Editing a nanobody against a four helix bundle protein

The target is a four helix bundle protein from Bacillota.

Target sequence: MTDQLARAGTSVGANIHEAQYAQSKKDFIAKLEIALKESNETSCWLKLMYETKRIDLASYKYAEKLCGNIRRLLIASCKTAKENPQ

Starting nanobody sequence: QVQLQESGGGLVQAGGSLRLSCAASGRLSDHSVTAWFRQTPGKEREFVAAINEVLGIILYADSVKGRLTISRGNAKNTVSLQMNVLKPDDTAVYYCAALDNPDDDDFDYWGQGTQVTVSS

Predicted complex (target, then binder):
Amino acid sequence: MTDQLARAGTSVGANIHEAQYAQSKKDFIAKLEIALKESNETSCWLKLMYETKRIDLASYKYAEKLCGNIRRLLIASCKTAKENPQ
Amino acid sequence: QVQLQESGGGLVQAGGSLRLSCAASGRLSDHSVTAWFRQTPGKEREFVAAINEVLGIILYADSVKGRLTISRGNAKNTVSLQMNVLKPDDTAVYYCAALDNPDDDDFDYWGQGTQVTVSS
Repeated sequence: MTDQLARAGTSVGANIHEAQYAQSKKDFIAKLEIALKESNETSCWLKLMYETKRIDLASYKYAEKLCGNIRRLLIASCKTAKENPQ
Repeated sequence: QVQLQESGGGLVQAGGSLRLSCAASGRLSDHSVTAWFRQTPGKEREFVAAINEVLGIILYADSVKGRLTISRGNAKNTVSLQMNVLKPDDTAVYYCAALDNPDDDDFDYWGQGTQVTVSS
């Protein structure tokens, strides 16, 4: 059950870590947009797991809150990067 | 409810360092994200750095990587922003913010801000 959740979280985290080593503003934004797309896919996957009774409501709510907070962080970071003239 | 309070701002010469601290007066859940933003007059707030311990996530804005470090503070319920090799462009009001509820487009809690001024 948690293997699929761990895989999704690892992918989002990996792209955030890769953004720290970006060689350009474009590369930084690209890495964050990949992480953002994957966080959206994680949210869809969490909903499916809950609807098919693979996880209970409490686990779903916890994981969705965490995913949503990371998503909003990524949106804020992307906005700053796109608006920063550097 | 959670209240955030920044400290450690001030005036520093270019090339200098400052350590900002953000103290939370209440409980933040482990799914929360604590972040620093900054704002110069006439501009929108810009993201600086964020941390979430559960996922081991630390994220910096591209413009500040290598010079700023976010970490847990030494005191309970604190997050620190170590700022090194400061430049006049780093002059801004620095805000601590926290995400604890994903329902909104913006961060849930904001501090009052602390002024950082970097003179050449």

All structures and binding effects described here come from computational prediction, and none has been measured.

The first mutant, Asp105Glu in the binder's CDR3 (numbered sequentially along the chain), ranks higher than the starting design. Aspartate only grazes target Arg72, whereas glutamate makes a backbone hydrogen bond with it, and binder His31 gains packing against target Tyr62. Since the charge is unchanged, the benefit may lie in how the loop settles. This mutant becomes the parent, the best design so far, on which further edits are made.

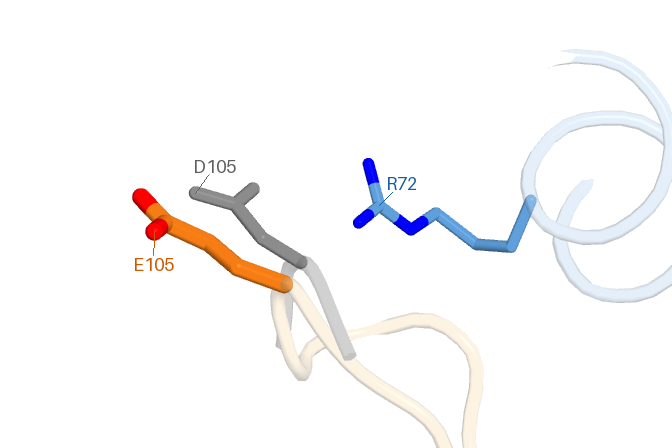
Asp105Glu beside target Arg72, with the old side chain in gray, the new one in orange and the target in blue. Here and below, any dashes link polar atoms that lie close in one sampled model; the discussion ignores those that don't recur across predictions.

Asp30Leu, in CDR1, ranks far lower than the parent. The aspartate hydrogen-bonds to target Tyr62, which a leucine side chain cannot do. The mutant cannot be placed reliably on the target, so a preference for a polar residue here is only an inference.

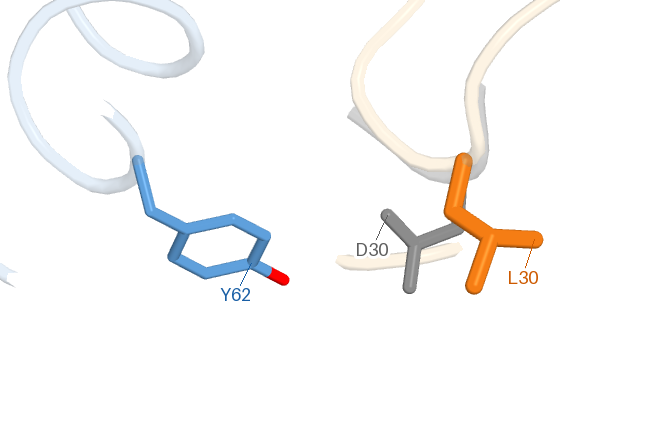
Asp30Leu with target Tyr62.

Glu105Tyr also ranks far lower. It replaces the flexible acid whose backbone bonds to target Arg72 with a bulky, neutral ring. No dependable binding geometry emerges, but either the bulk or the loss of negative charge near arginine could be responsible.

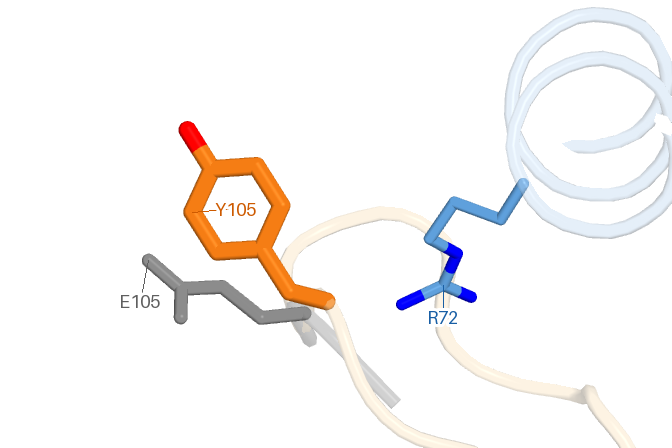
Glu105Tyr next to target Arg72.

With Leu59Tyr, in CDR2, the design falls far below the parent. Leucine sits against a hydrophobic cluster formed by target Ile16, Phe28, Leu32 and Leu73. Tyrosine is probably too large for that space, or its hydroxyl too polar, although the modelled complex is too uncertain to tell.

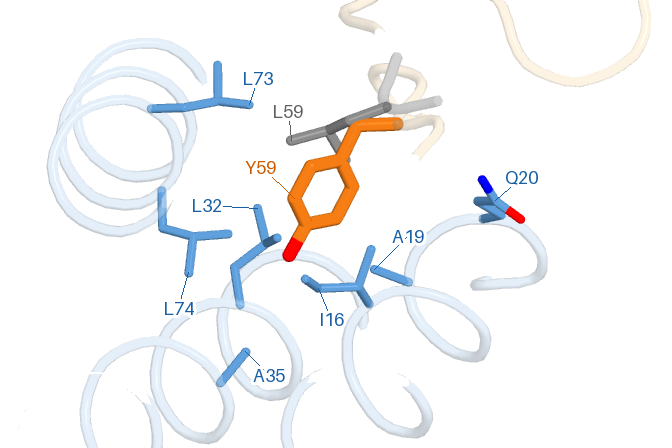
Leu59Tyr among target residues including Ile16, Leu32 and Leu73.

Pro102Gly, in CDR3, ranks higher and is carried forward. Proline rests against target Lys65 and Gly68, while glycine instead makes a backbone hydrogen bond to target Asn69. Binder Asp104 also gains a salt bridge to target Arg71, and binder Phe107 packs against target Arg72 and Ala76. Removing the proline ring frees the backbone and restores an amide hydrogen, which plausibly lets the loop fit the helix better.

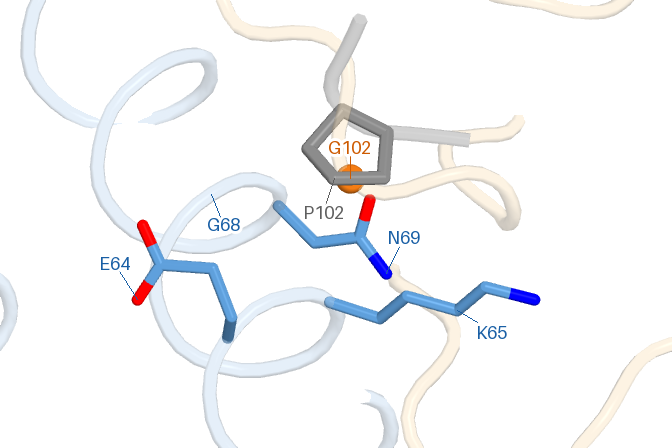
Pro102Gly with target Glu64, Lys65, Gly68 and Asn69.

Val54Thr, in CDR2, ranks about level with the parent and is not kept. The two side chains have similar branched shapes, and both only brush target Tyr62 and Leu66. Exchanging a methyl group for a hydroxyl seems to matter little at so loose a contact.

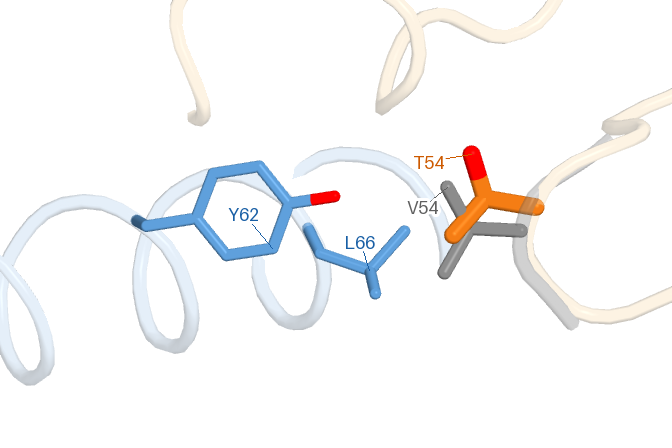
Val54Thr near target Tyr62 and Leu66.

Ser32Ala + Ile57Val + Asp100Tyr, with one edit in each CDR, ranks far lower. In the parent, binder Ile57 packs against target Gly13, Ile16 and Ile70, while binder Ser32 skims target Asn69 and binder Asp100 skims target Lys65 and Asn69. Valine could loosen the packing and tyrosine could crowd CDR3, but the mutant has no trustworthy placement and the effects cannot be separated.

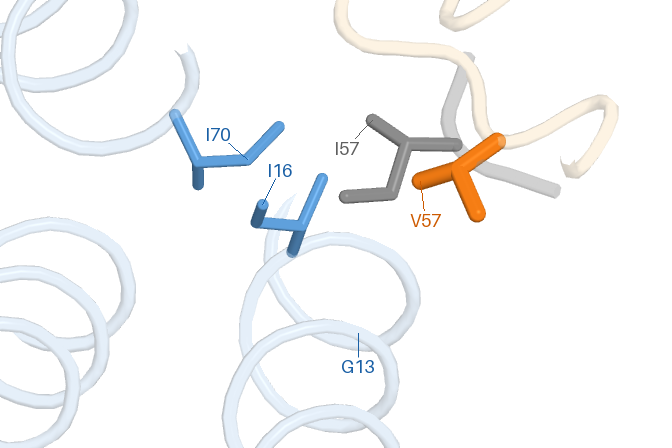
Ile57Val, laid onto the parent's pose, with target Gly13, Ile16 and Ile70.

Asn101Asp leaves the ranking essentially unchanged, and the parent stays. In place of faint contact with target Lys65 and Asn69, the new CDR3 carboxylate forms a salt bridge to that lysine, and binder Asp106 and Asp108 engage target Arg72. However, binder Gly102 loses its hydrogen bond and binder Phe107 its packing. The gains and losses appear to cancel.

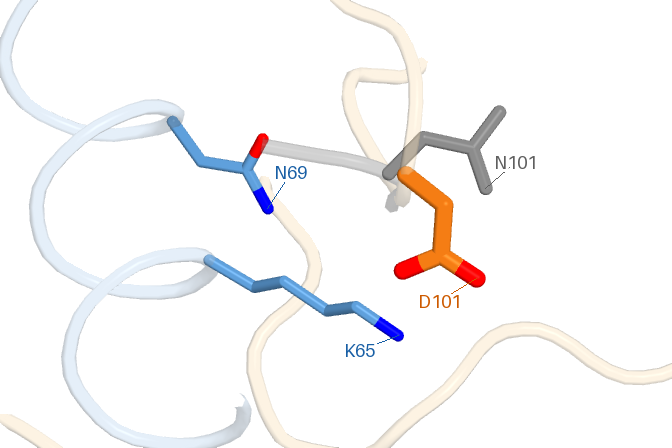
Asn101Asp with target Lys65 and Asn69.

Asp100Met ranks lower than the parent. Neither residue makes much contact with target Lys65 or Asn69. Nearby, binder Leu99 gains a backbone hydrogen bond to target Asn69, but binder Phe107 loses its packing on target Arg72 and Ala76. This suggests that the aspartate helps indirectly, through the loop's shape or charge.

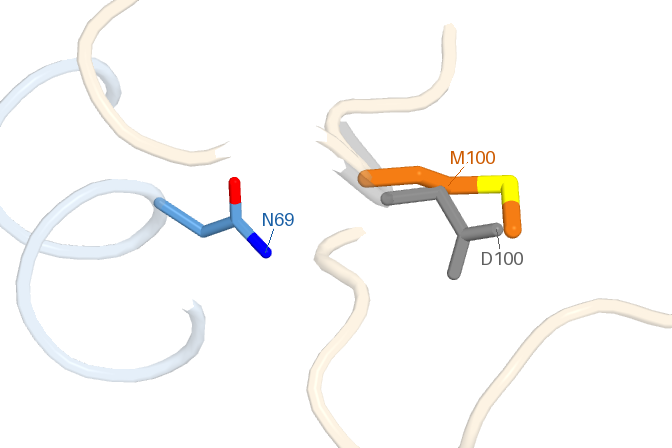
Asp100Met beside target Asn69.

Asn52Glu + Val54Thr + Asn101Asp ranks higher and becomes the parent. In CDR2, Glu52 keeps the asparagine's contact with target Ile70 and also reaches target Leu66, against which binder Thr54 now packs. In CDR3, Asp100, Asp101 and Gly102 make backbone hydrogen bonds to target Asn69, Lys65 and Arg72, respectively, and binder Asp103 forms a salt bridge with target Lys65. In exchange, binder Asp30 and Gly102 lose their respective bonds to target Tyr62 and Asn69, and binder Leu55 leaves target Ile70. Two of these edits are neutral alone, which points to Asn52Glu or to the combination, but Asn52Glu is not tested by itself.

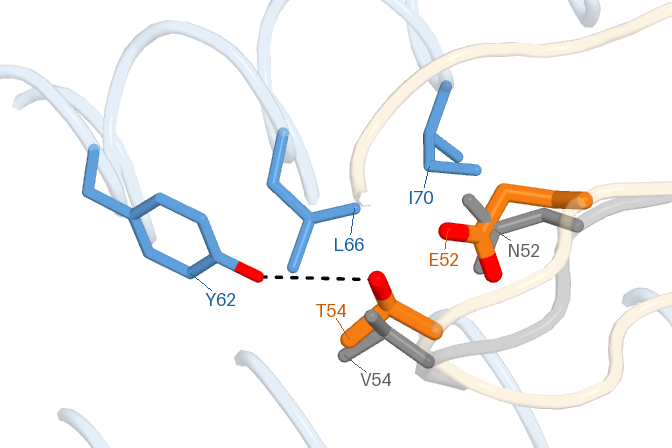
Asn52Glu and Val54Thr with target Tyr62, Leu66 and Ile70.

Asp104Glu ranks about the same as this parent and is not adopted. Both CDR3 residues bond to target Arg72 through the backbone and carry the same charge, so the extra methylene apparently has little to contribute.

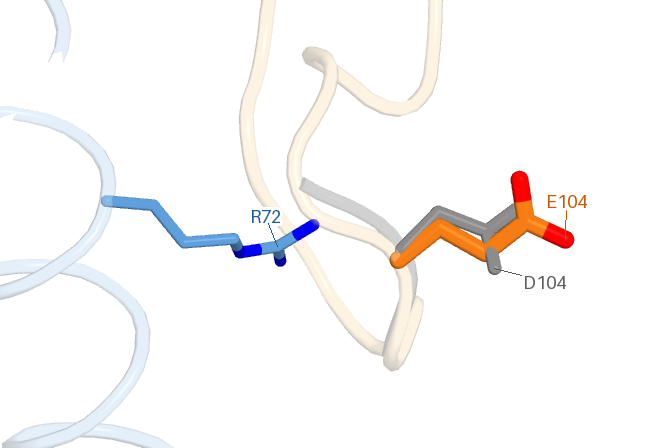
Asp104Glu next to target Arg72.

His31Asn + Ser32Tyr + Gly102Arg ranks far lower. Binder His31 packs against target Lys65 and Leu66 and makes a backbone bond to target Asn69, whereas asparagine contacts target Tyr62 and Lys65. Binder position 32 remains peripheral. Binder Arg102 trades the glycine's bond to target Arg72 for packing on target Glu64 and Lys65 and a salt bridge to that glutamate. Despite other new contacts, binder Glu52, Leu59 and Leu99 lose packing on target Ile70, Phe28 and Leu73, respectively. New polar pairings seem not to repay these hydrophobic losses, though no single edit can be blamed.

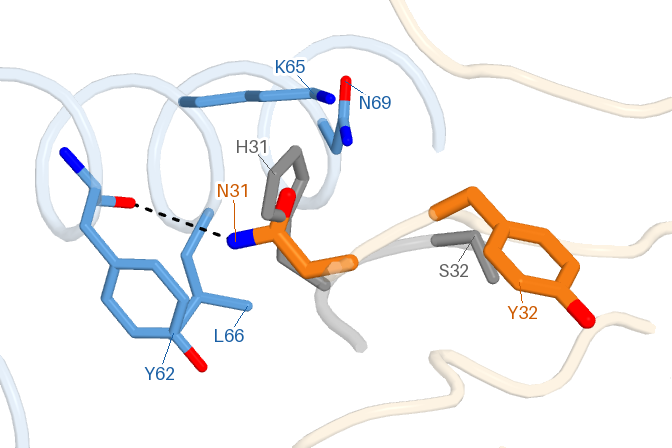
His31Asn and Ser32Tyr with target Tyr62, Lys65, Leu66 and Asn69.

Leu99Tyr, in CDR3, drops far below the parent. Leucine lies against target Asn69, Arg72 and Leu73. Tyrosine keeps the first two contacts and adds a hydrogen bond to the arginine, but loses the third. Binder Phe47 also leaves target Leu73, and binder Glu52 and Leu59 lose target Ile70 and Phe28, respectively. Although some new contacts form, the larger ring seems to unsettle the hydrophobic centre of the interface.

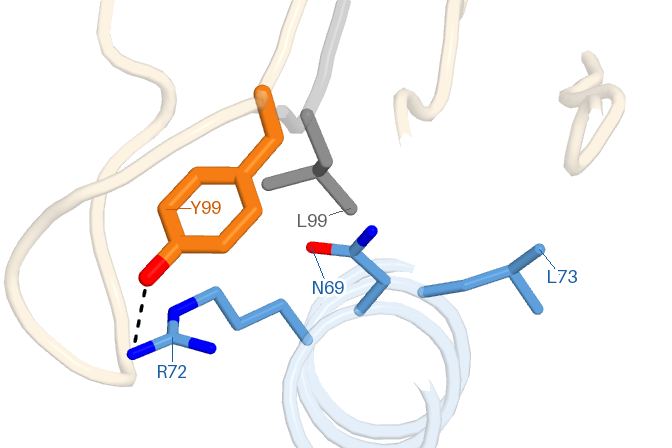
Leu99Tyr with target Asn69, Arg72 and Leu73.

Leu99Ala + Asp100Asn + Asp101Val likewise ranks far lower. Alanine packs only against target Arg72, and the backbone bonds from binder positions 100 and 101 to target Asn69 and Lys65 disappear. Binder Val33 picks up target Leu73, but binder Phe47 loses both that residue and target Thr80. Reduced packing and the removal of two acids near a basic surface may both contribute.

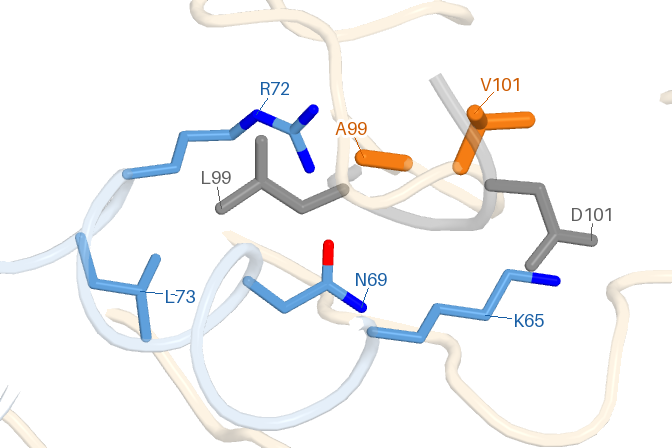
Leu99Ala and Asp101Val with target Lys65, Asn69, Arg72 and Leu73.

Glu105Asp, which reverses the first edit, ranks on a par with the parent, so glutamate stays. Both acids now make only glancing contact with target Arg72. The earlier advantage of glutamate seems to depend on the surrounding residues, several of which have since changed.

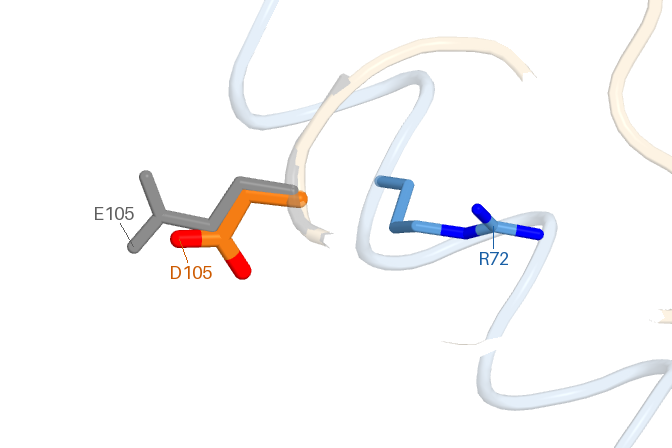
Glu105Asp beside target Arg72.

The Leu99Pro mutant ranks lower. Proline retains contact with target Arg72 but gives up target Asn69 and Leu73. Among other shifts, binder Phe47 again leaves target Leu73, and binder His31 and Glu52 lose packing on target Lys65 and Leu66, respectively. Every replacement tried at position 99 loses its contact with target Leu73, suggesting that leucine has the reach and shape this site favors.

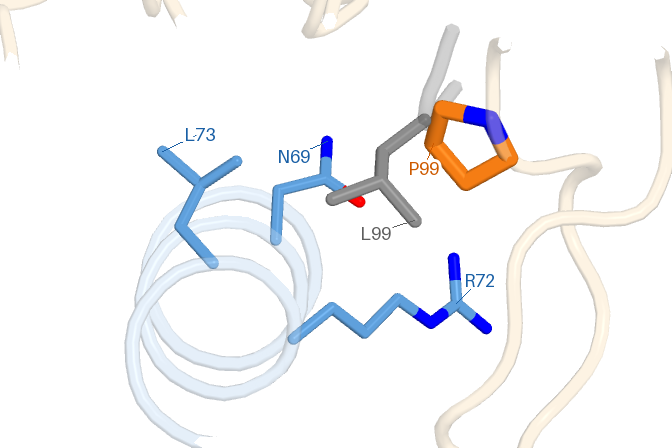
Leu99Pro with target Asn69, Arg72 and Leu73.

His31Tyr makes no clear difference to the ranking and is not kept. Tyrosine preserves this CDR1 position's packing on target Lys65 and Leu66 and its backbone bond to target Asn69. Either ring appears to serve, and an added contact with target Tyr62 brings no evident benefit.

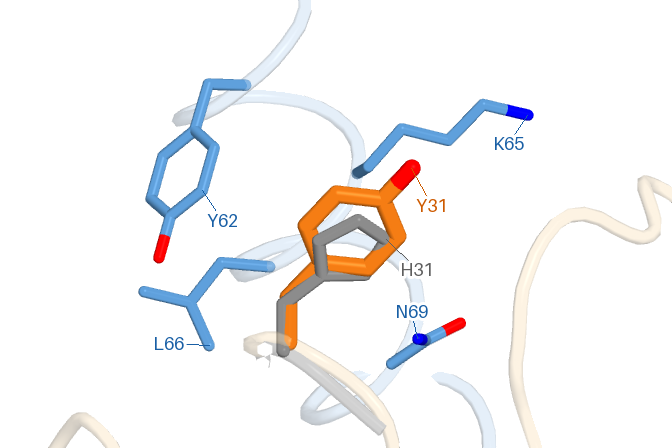
His31Tyr among target Tyr62, Lys65, Leu66 and Asn69.

Asp103Ile ranks alongside the parent, which is retained. The CDR3 salt bridge to target Lys65 is lost, and isoleucine scarcely reaches target Lys65 or Arg72. The contacts do not explain this tolerance, although salt bridges exposed to water often contribute little.

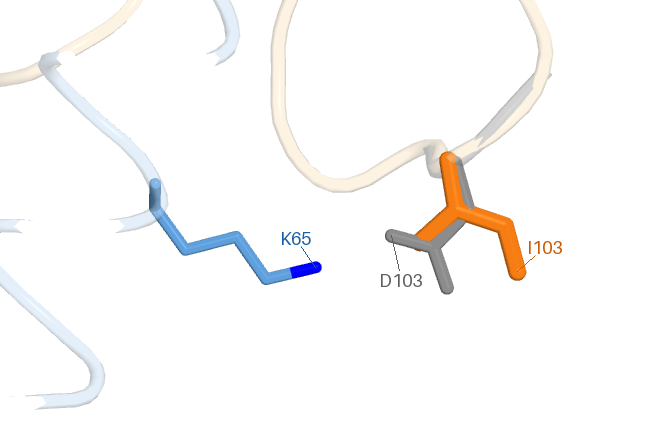
Asp103Ile near target Lys65.

The best design overall carries Asn52Glu + Val54Thr + Asn101Asp + Pro102Gly + Asp105Glu. It ranks far higher than the starting nanobody, and its interface is predicted with moderate confidence.

Final sequence: QVQLQESGGGLVQAGGSLRLSCAASGRLSDHSVTAWFRQTPGKEREFVAAIEETLGIILYADSVKGRLTISRGNAKNTVSLQMNVLKPDDTAVYYCAALDDGDDEDFDYWGQGTQVTVSS

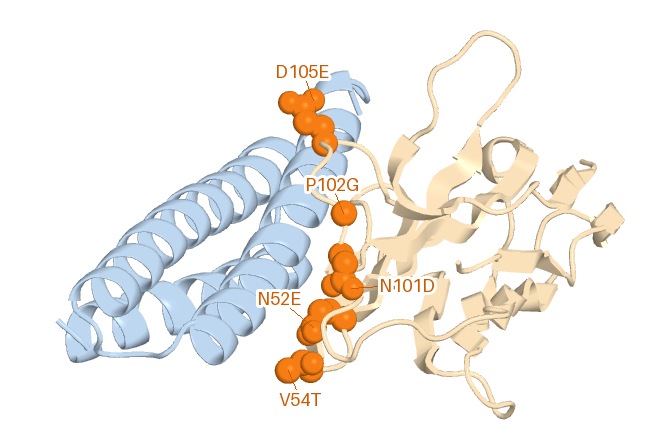
The whole final complex, with the target in pale blue, the binder in pale orange and the side chains that differ from the start as orange spheres.

The predictions favor a binder that covers the target's hydrophobic patch with closely fitting side chains. Binder Phe47, Ala50, Leu59 and Leu99 surround target Leu73, while binder Ile57 covers target Ile16 and Ile70. Leucine is preferred over the alternatives tried at positions 59 and 99. Binder Glu52, Thr54 and Leu55 extend the packing to target Leu66, together with a ring, histidine or tyrosine, at binder position 31.

Along target Lys65, Asn69 and Arg72, the predictions favor an acidic CDR3 that bonds largely through its backbone, with glycine at 102, aspartate at 100 and either acid at 104 and 105. Position 103 tolerates losing its charge. They disfavor tyrosine at binder positions 59, 99 and 105, proline at 99, methionine at 100 and leucine in place of Asp30, and they argue against gaining a hydrogen bond or salt bridge at the expense of the packing around target Leu73.